The target was a heme oxygenase-like protein from Mucilaginibacter.

Target sequence: MLAEQLKHDTLESHQALEKILITKIRAIRSTNDYINLLQLFYTYFGGLEKQMSTMLVSDILPDYHDRRKAASLAEDITALGATPAELAATGSLPVLGSVPAALGALYVIEGSTLGGQVISRMIAGQLTLPEQLGLSFFTGYGAETQPMWQKFKNSINGLALTPEEALAMIDAARETFVKFKKWMDSHG

Starting nanobody, numbered sequentially along the chain: EVQLVESGGGLVQAGDSLRLSCTASGRTSSIGAMAWFRQAPGKEREFVSVIRFLLGGTDYADSVRGRFSISADSAKNTVYLQMNSLKPEDTAVYYCAVSGYFLAGSVYEPDDYVHWGQGTQVTVSS

A model of the two together, with the target as the first chain:
């Protein structure tokens, strides 16, 4: 129910982000190009994660600590010989003022594990990376990607949210897509 | 918003061919993939075939591979399902669906799709 509403209400903003992301990925011709993409993800998702770190997300989502974190982007960047950049400033990010809003941003982050499967294959096809270095974030949960995504949706659908809380979640998810697109448009 | 209209269903005999059409209207630039699903009486909706537009490629359920062929006419925003060597077990309501996701990691489940047509009945008599 709520996960389906999230899907419907964020479709347009999700698609807008995907179009610019595909364009950037198809333009990758070197390891440096790929590092730049990793930095865009790291600085944005890391900034969201920093906001979430001061919240009690695990009280509502017990497996939060098992979920993929921005640290794997930092590890990928480092493995490719670069230094992780500064996290995005709060003005560039949605403001996650409640745990429902944080779960909205997490919907975007967790949903990207599905797109990550496609992204990792595109990168592997466009570059020859030593021993597949730098692909751990986009590989994500590997074979567990669908189970982890279904488990996340089940958790969302099991929440007893007020209409105001559900709206806050949906608004945060949509804003996360919109501002990520803006982040990618203005950087790179 | 995207609206989907299926056509081409009907009653045919085993071994016959049939061609289904699905025409999309509205915000068609929002379509990442189009698929056919089918639902036999008393059964769950099941995947039949998919075509991806931006990333490219087609795929089929094992039960129809080699007999069914999916194609598109992007100028008409239309997807076709050519169904050859039809069997009584192909009897179902056939639904067209669109995924809005261009980077969809999965396209095989009903939950992967956002908009659905009303369906067209295909009946294959023995």
């Amino acid at each position: 129910m709520l996960a389906e509403q999230l899907k419907h209400d964020t479709l347009e903003s999700h698609q807008a982000l995907e179009k610019i992301l595909i364009t950037k990925i198809r333009a990758i011709r070197s390891t440096n190009d790929y590092i730049n993409l990793l930095q865009l993800f790291y600085t944005y998702f890391g900034g969201l994660e920093k906001q979430m770190s001061t919240m009690l997300v695990s009280d509502i989502l017990p497996d939060y600590h098992d979920r993929r974190k921005a640290a794997s982007l930092a590890e990928d960047i480092t493995a490719l010989g670069a230094t992780p950049a500064e996290l995005a400033a709060t003005g560039s990010l949605p403001v996650l003022g409640s745990v429902p809003a944080a779960l909205g941003a997490l919907y975007v982050i967790e949903g990207s594990t599905l797109g990550g499967q496609v992204i990792s294959r595109m990168i592997a096809g466009q570059l020859t990376l030593p021993e597949q270095l730098g692909l751990s974030f986009f590989t994500g949960y590997g074979a567990e990607t669908q189970p982890m995504w279904q488990k996340f949706k089940n958790s969302i659908n099991g929440l007893a949210l007020t209409p105001e809380e559900a709206l806050a979640m949906i608004d945060a998810a949509r804003e996360t897509f919109v501002k990520f697109k803006k982040w990618m448009d203005s950087h790179g | 918003e995207v609206q989907l209209v299926e056509s081409g269903g009907g009653l045919v005999q085993a071994g016959d061919s049939l061609r289904l059409s699905c025409t999309a209207s509205g915000r068609t630039s929002s379509i990442g993939a189009m698929a056919w699903f089918r639902q036999a009486p008393g059964k769950e909706r099941e995947f039949v075939s998919v075509i991806r537009f931006l990333l490219g490629g087609t795929d089929y359920a094992d039960s129809v591979r080699g007999r069914f062929s999916i194609s598109a006419d992007s100028a008409k925003n239309t997807v076709y399902l050519q169904m050859n060597s039809l069997k009584p077990e192909d009897t179902a309501v056939y639904y067209c669906a669109v995924s809005g996701y261009f980077l969809a990691g999965s396209v095989y489940e009903p939950d992967d799709y956002v908009h659905w047509g009303q369906g067209t009945q295909v009946t294959v008599s023995s």

All structures and outcomes here were computed, and none was tested in the laboratory.

Swapping S to L at position 106, in the binder's CDR3, increased predicted affinity. The serine had only grazed target Q146, whereas the leucine packed against target L114 and W149. The larger, nonpolar side chain probably helped by covering hydrophobic surface that serine could not reach. This mutant became the parent.

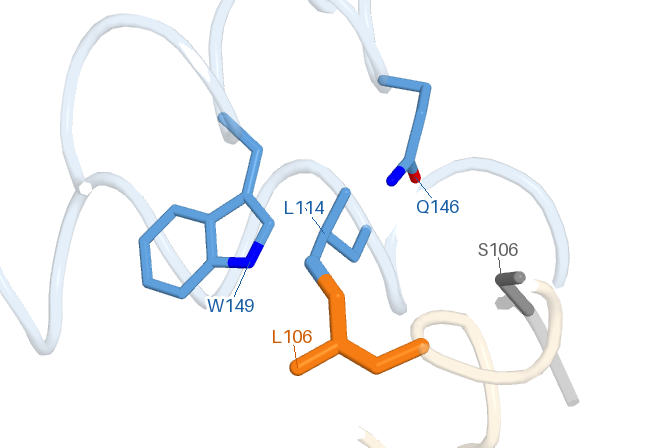
S to L at position 106 near target L114, Q146 and W149, with the old side chain in gray, the new one in orange and target residues in blue. These views use one predicted model apiece and draw its polar contacts as dashes; the text follows the consensus of the predictions, so the two can differ.

With Y to F at position 101 in CDR3, predicted affinity was much lower, although the mutant could not be placed reliably on the target. The tyrosine had lain against target K7, L11, H14 and E18. The swap removed only a hydroxyl, which may have suited these mostly polar neighbors, but without a trustworthy structure the cause remained uncertain. The parent was retained.

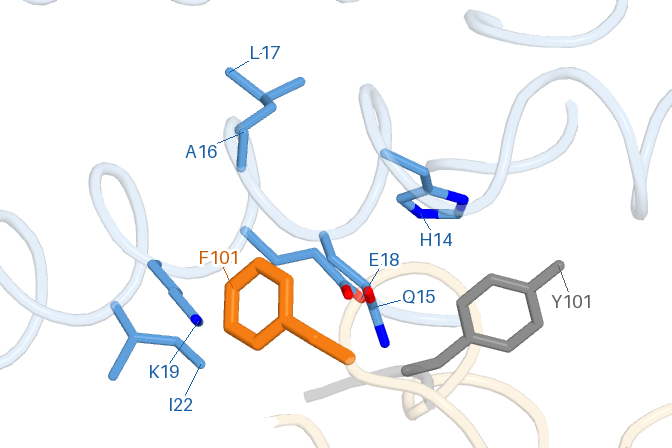
Y to F at position 101, overlaid on the parent's pose, with target H14, Q15, E18, K19 and I22.

Predicted affinity increased sharply with D to E at position 112 in CDR3. The aspartate had made no persistent contact, and the glutamate only brushed target K7. Elsewhere, binder E109 came to rest against target Q146, and binder D111 formed a salt bridge with target K153. The benefit may therefore have been indirect, with the longer side chain settling the loop so that its neighbors met the target. The swap was carried forward.

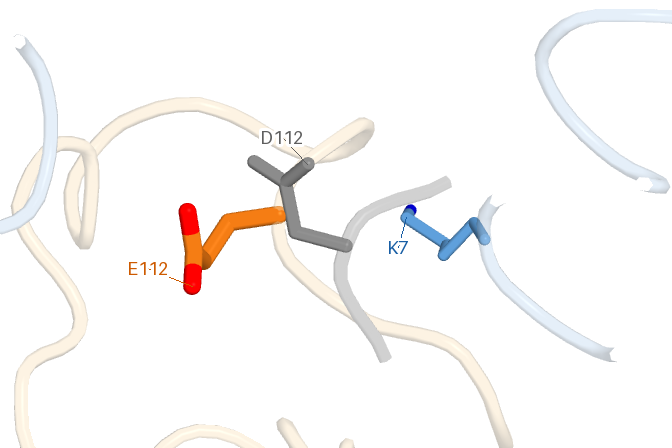
D to E at position 112 beside target K7.

The swap of L to Q at position 55 in CDR2 decreased predicted affinity substantially. The leucine had packed against target I22 and M122, and its backbone had hydrogen-bonded to target R26. The glutamine kept none of this and made only glancing contact with target V118 and R121. A polar amide was probably a poor match for the nonpolar patch, and the parent kept its leucine.

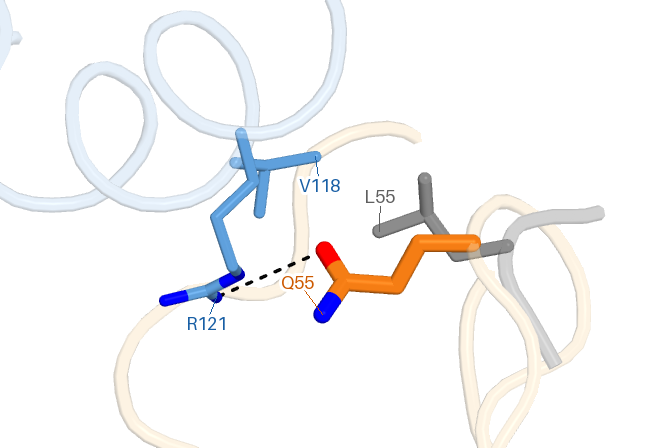
L to Q at position 55, with the parent overlaid on the mutant's pose, near target V118 and R121.

The mutant with L to Y at position 54 in CDR2 had lower predicted affinity and was set aside. Like the leucine, the tyrosine packed against target I22 and made a backbone hydrogen bond to target R26. Next to it, binder L55 gained contact with target V118 but lost its own hydrogen bond to R26. The bulkier ring may have nudged the loop, though these small shifts did not clearly account for the decrease.

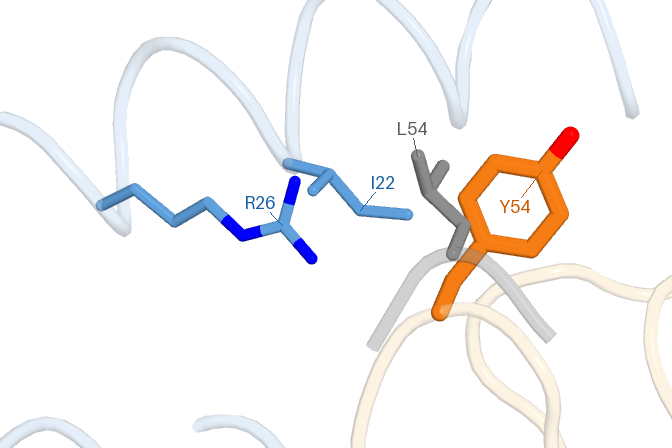
L to Y at position 54 with target I22 and R26.

For G to S at position 105 in CDR3, predicted affinity decreased. The glycine had sat lightly against target L114 and V118. The serine hydrogen-bonded to the backbone of target L114 and packed against that residue and target Q117. Added contacts thus brought no benefit, perhaps because the loop needed the small size or backbone freedom of glycine, which stayed in the parent.

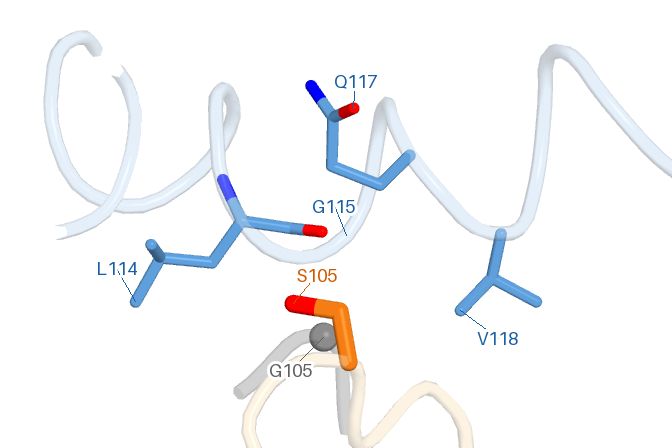
G to S at position 105 with target L114, G115, Q117 and V118.

Swapping E to G at position 109 in CDR3 lowered predicted affinity. The glutamate had rested against target Q146, while the glycine had no lasting contact. Removing the side chain could also have made the loop more flexible and harder to hold in place. The mutant was not kept.

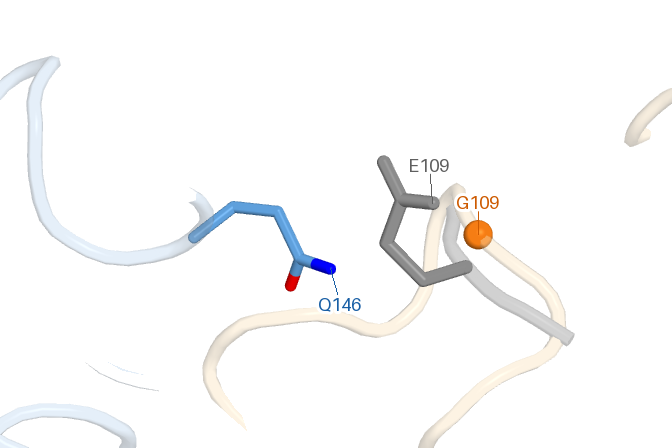
E to G at position 109 near target Q146.

With E to Q at position 109, predicted affinity was essentially unchanged, and the parent stood. The glutamine also failed to hold the contact with target Q146, so neither that contact nor the negative charge appeared necessary. This suggested that glycine's cost had come from its effect on the loop.

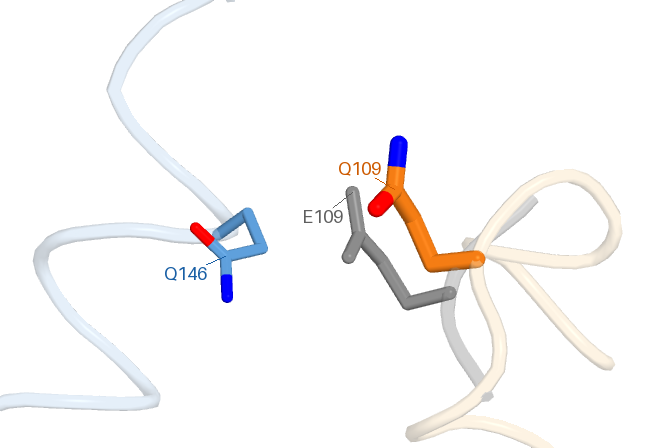
E to Q at position 109 near target Q146.

Predicted affinity was higher after V to D at position 114 in CDR3. The valine had packed against target K7, and the aspartate formed a salt bridge with that lysine instead. Binder L54 also gained contact with target K19, while binder E109 lost its packing on target Q146 and binder D111 lost a backbone hydrogen bond to K7. The new charge pair probably outweighed those losses, and this mutant became the parent.

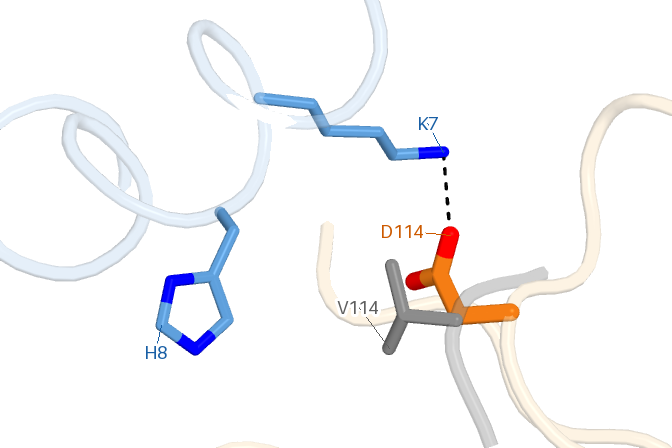
V to D at binder position 114 with target K7 and H8.

The swap of F to N at position 102 in CDR3 gave much lower predicted affinity and was discarded. The phenylalanine ring had lain across target Q15, E18 and K19. The asparagine preserved the backbone hydrogen bond to E18 but packed only against target I22, and neighboring binder L103 lost contact with target L21. Although Q15, E18 and K19 end in polar groups, their carbon chains probably offered a surface better covered by a broad ring than by a small amide.

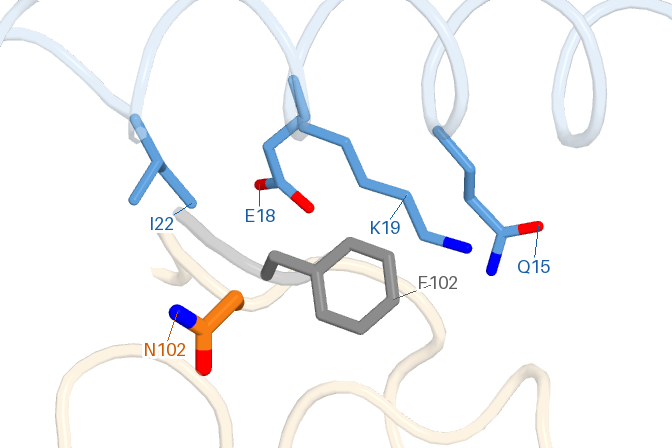
F to N at position 102 with target Q15, E18, K19 and I22.

Swapping L to I at position 55 left predicted affinity about the same, so the parent was retained. The isoleucine still packed against target I22 but lacked leucine's contact with target M122 and its backbone hydrogen bond to target R26. Binder L54 lost contact with target K19, while binder E109 regained target Q146 and the backbone of binder E112 hydrogen-bonded to target K7. Set beside the glutamine mutant, this suggested that a nonpolar side chain on I22 mattered more than the hydrogen bond.

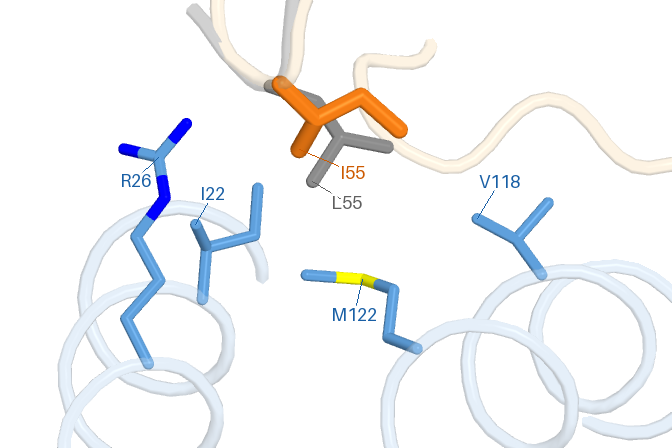
L to I at position 55 with target I22, R26, V118 and M122.

When E to Q at position 109 was made in the parent carrying D114, predicted affinity held steady. Both side chains only skimmed target Q146, and binder D114 gained some packing against target K7. The charge at position 109 again seemed dispensable, and the parent did not change.

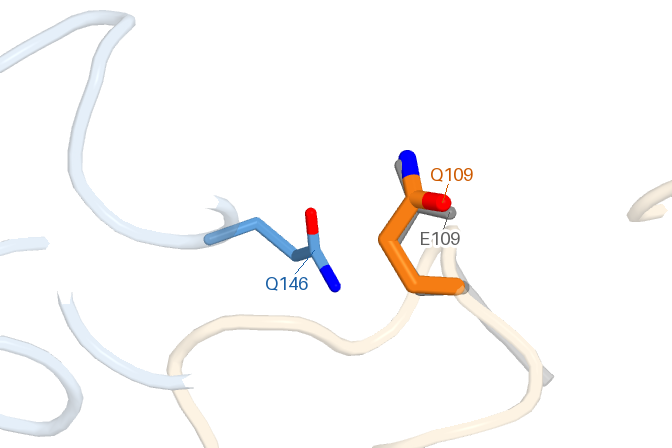
E to Q at position 109, in the binder carrying D114, near target Q146.

For L to R at position 103 in CDR3, predicted affinity decreased steeply. The leucine had nestled among target E18, L21, I22, V118 and I119, with a backbone hydrogen bond to E18. The arginine instead packed against target H14 and hydrogen-bonded to it, and the binder changed position. Binder S30 and L54 lost their backbone hydrogen bonds to target Q15 and R26, respectively, and a few new packing contacts evidently did not compensate. The largely hydrophobic site probably could not accommodate a long, charged side chain, and the leucine was kept.

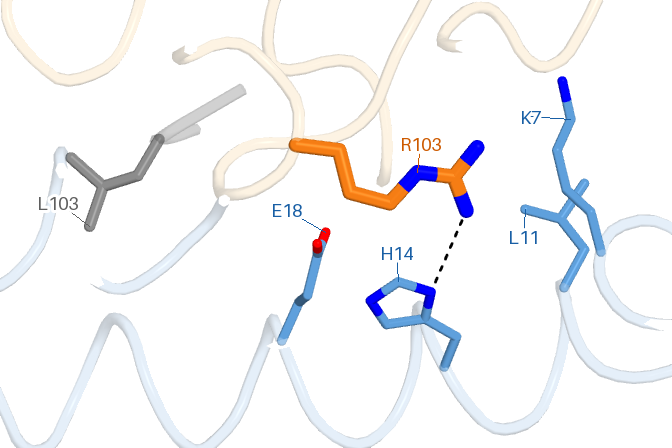
L to R at position 103, with the parent overlaid on the mutant's pose, near target K7, L11, H14 and E18.

The mutant with Y to S at position 101 showed little change in predicted affinity and did not replace the parent. The tyrosine's packing against target K7, L11 and H14 gave way to a hydrogen bond from serine to target E18. Binder E109 also gained contact with target Q146, and the backbone of binder E112 hydrogen-bonded to target K7. The ring was thus dispensable here. Tyrosine and serine share a hydroxyl that phenylalanine lacks, hinting that polarity mattered, though phenylalanine had been tried in an earlier parent.

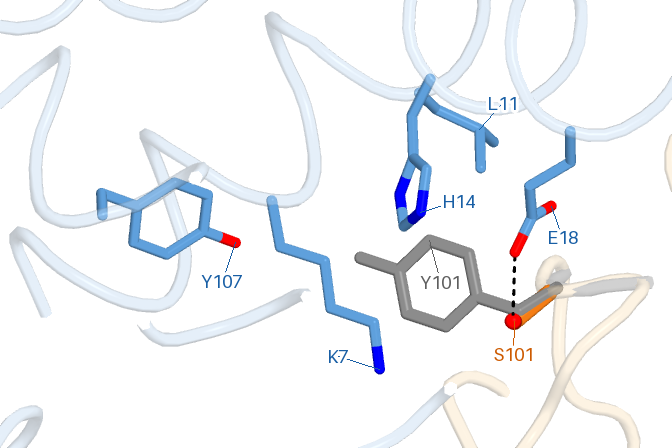
Y to S at position 101 with target K7, L11, H14, E18 and Y107.

Predicted affinity was similar after S to T at position 30 in CDR1. Both residues hydrogen-bonded to target Q15 through the backbone, which probably explained why an extra methyl group made little difference. The parent kept its serine.

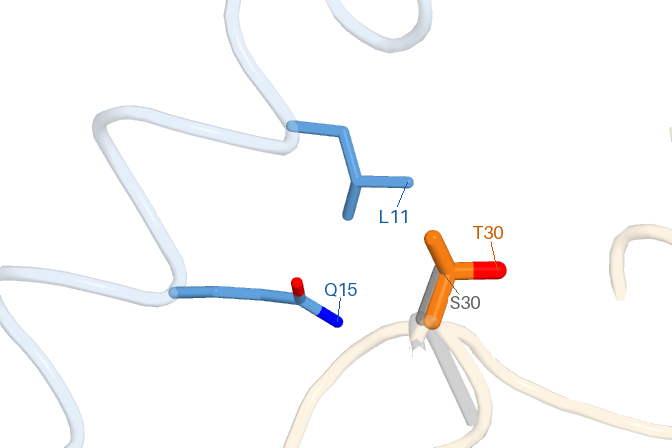
S to T at position 30 with target L11 and Q15.

The best design carried S to L at position 106, D to E at position 112 and V to D at position 114. Its predicted affinity was much higher than that of the starting nanobody, and its interface was modelled with confidence.

Final sequence: EVQLVESGGGLVQAGDSLRLSCTASGRTSSIGAMAWFRQAPGKEREFVSVIRFLLGGTDYADSVRGRFSISADSAKNTVYLQMNSLKPEDTAVYYCAVSGYFLAGLVYEPDEYDHWGQGTQVTVSS

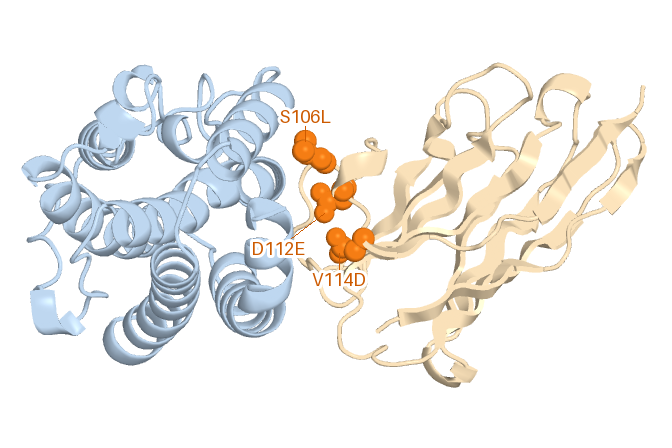
The final complex, with the target in pale blue, the binder in pale orange and the side chains that differ from the start as orange spheres.

Overall, the predictions favored a nonpolar center on this helical surface: binder L103 among target L21, I22, V118 and I119, binder F102 across target Q15, E18 and K19, leucine or isoleucine at binder position 55 on target I22, and binder L106 against target L114. Around it they favored acidic residues, with binder D114 paired to target K7, binder D111 paired to target K153, and glutamate over aspartate at position 112. Position 101 accepted tyrosine or serine, position 109 glutamate or glutamine, and position 30 serine or threonine. The swaps to avoid, judged by predicted affinity, were polar or charged residues like those tried at 55, 102 and 103, tyrosine at 54, serine in place of glycine at 105, glycine at 109 and, less certainly, phenylalanine at 101.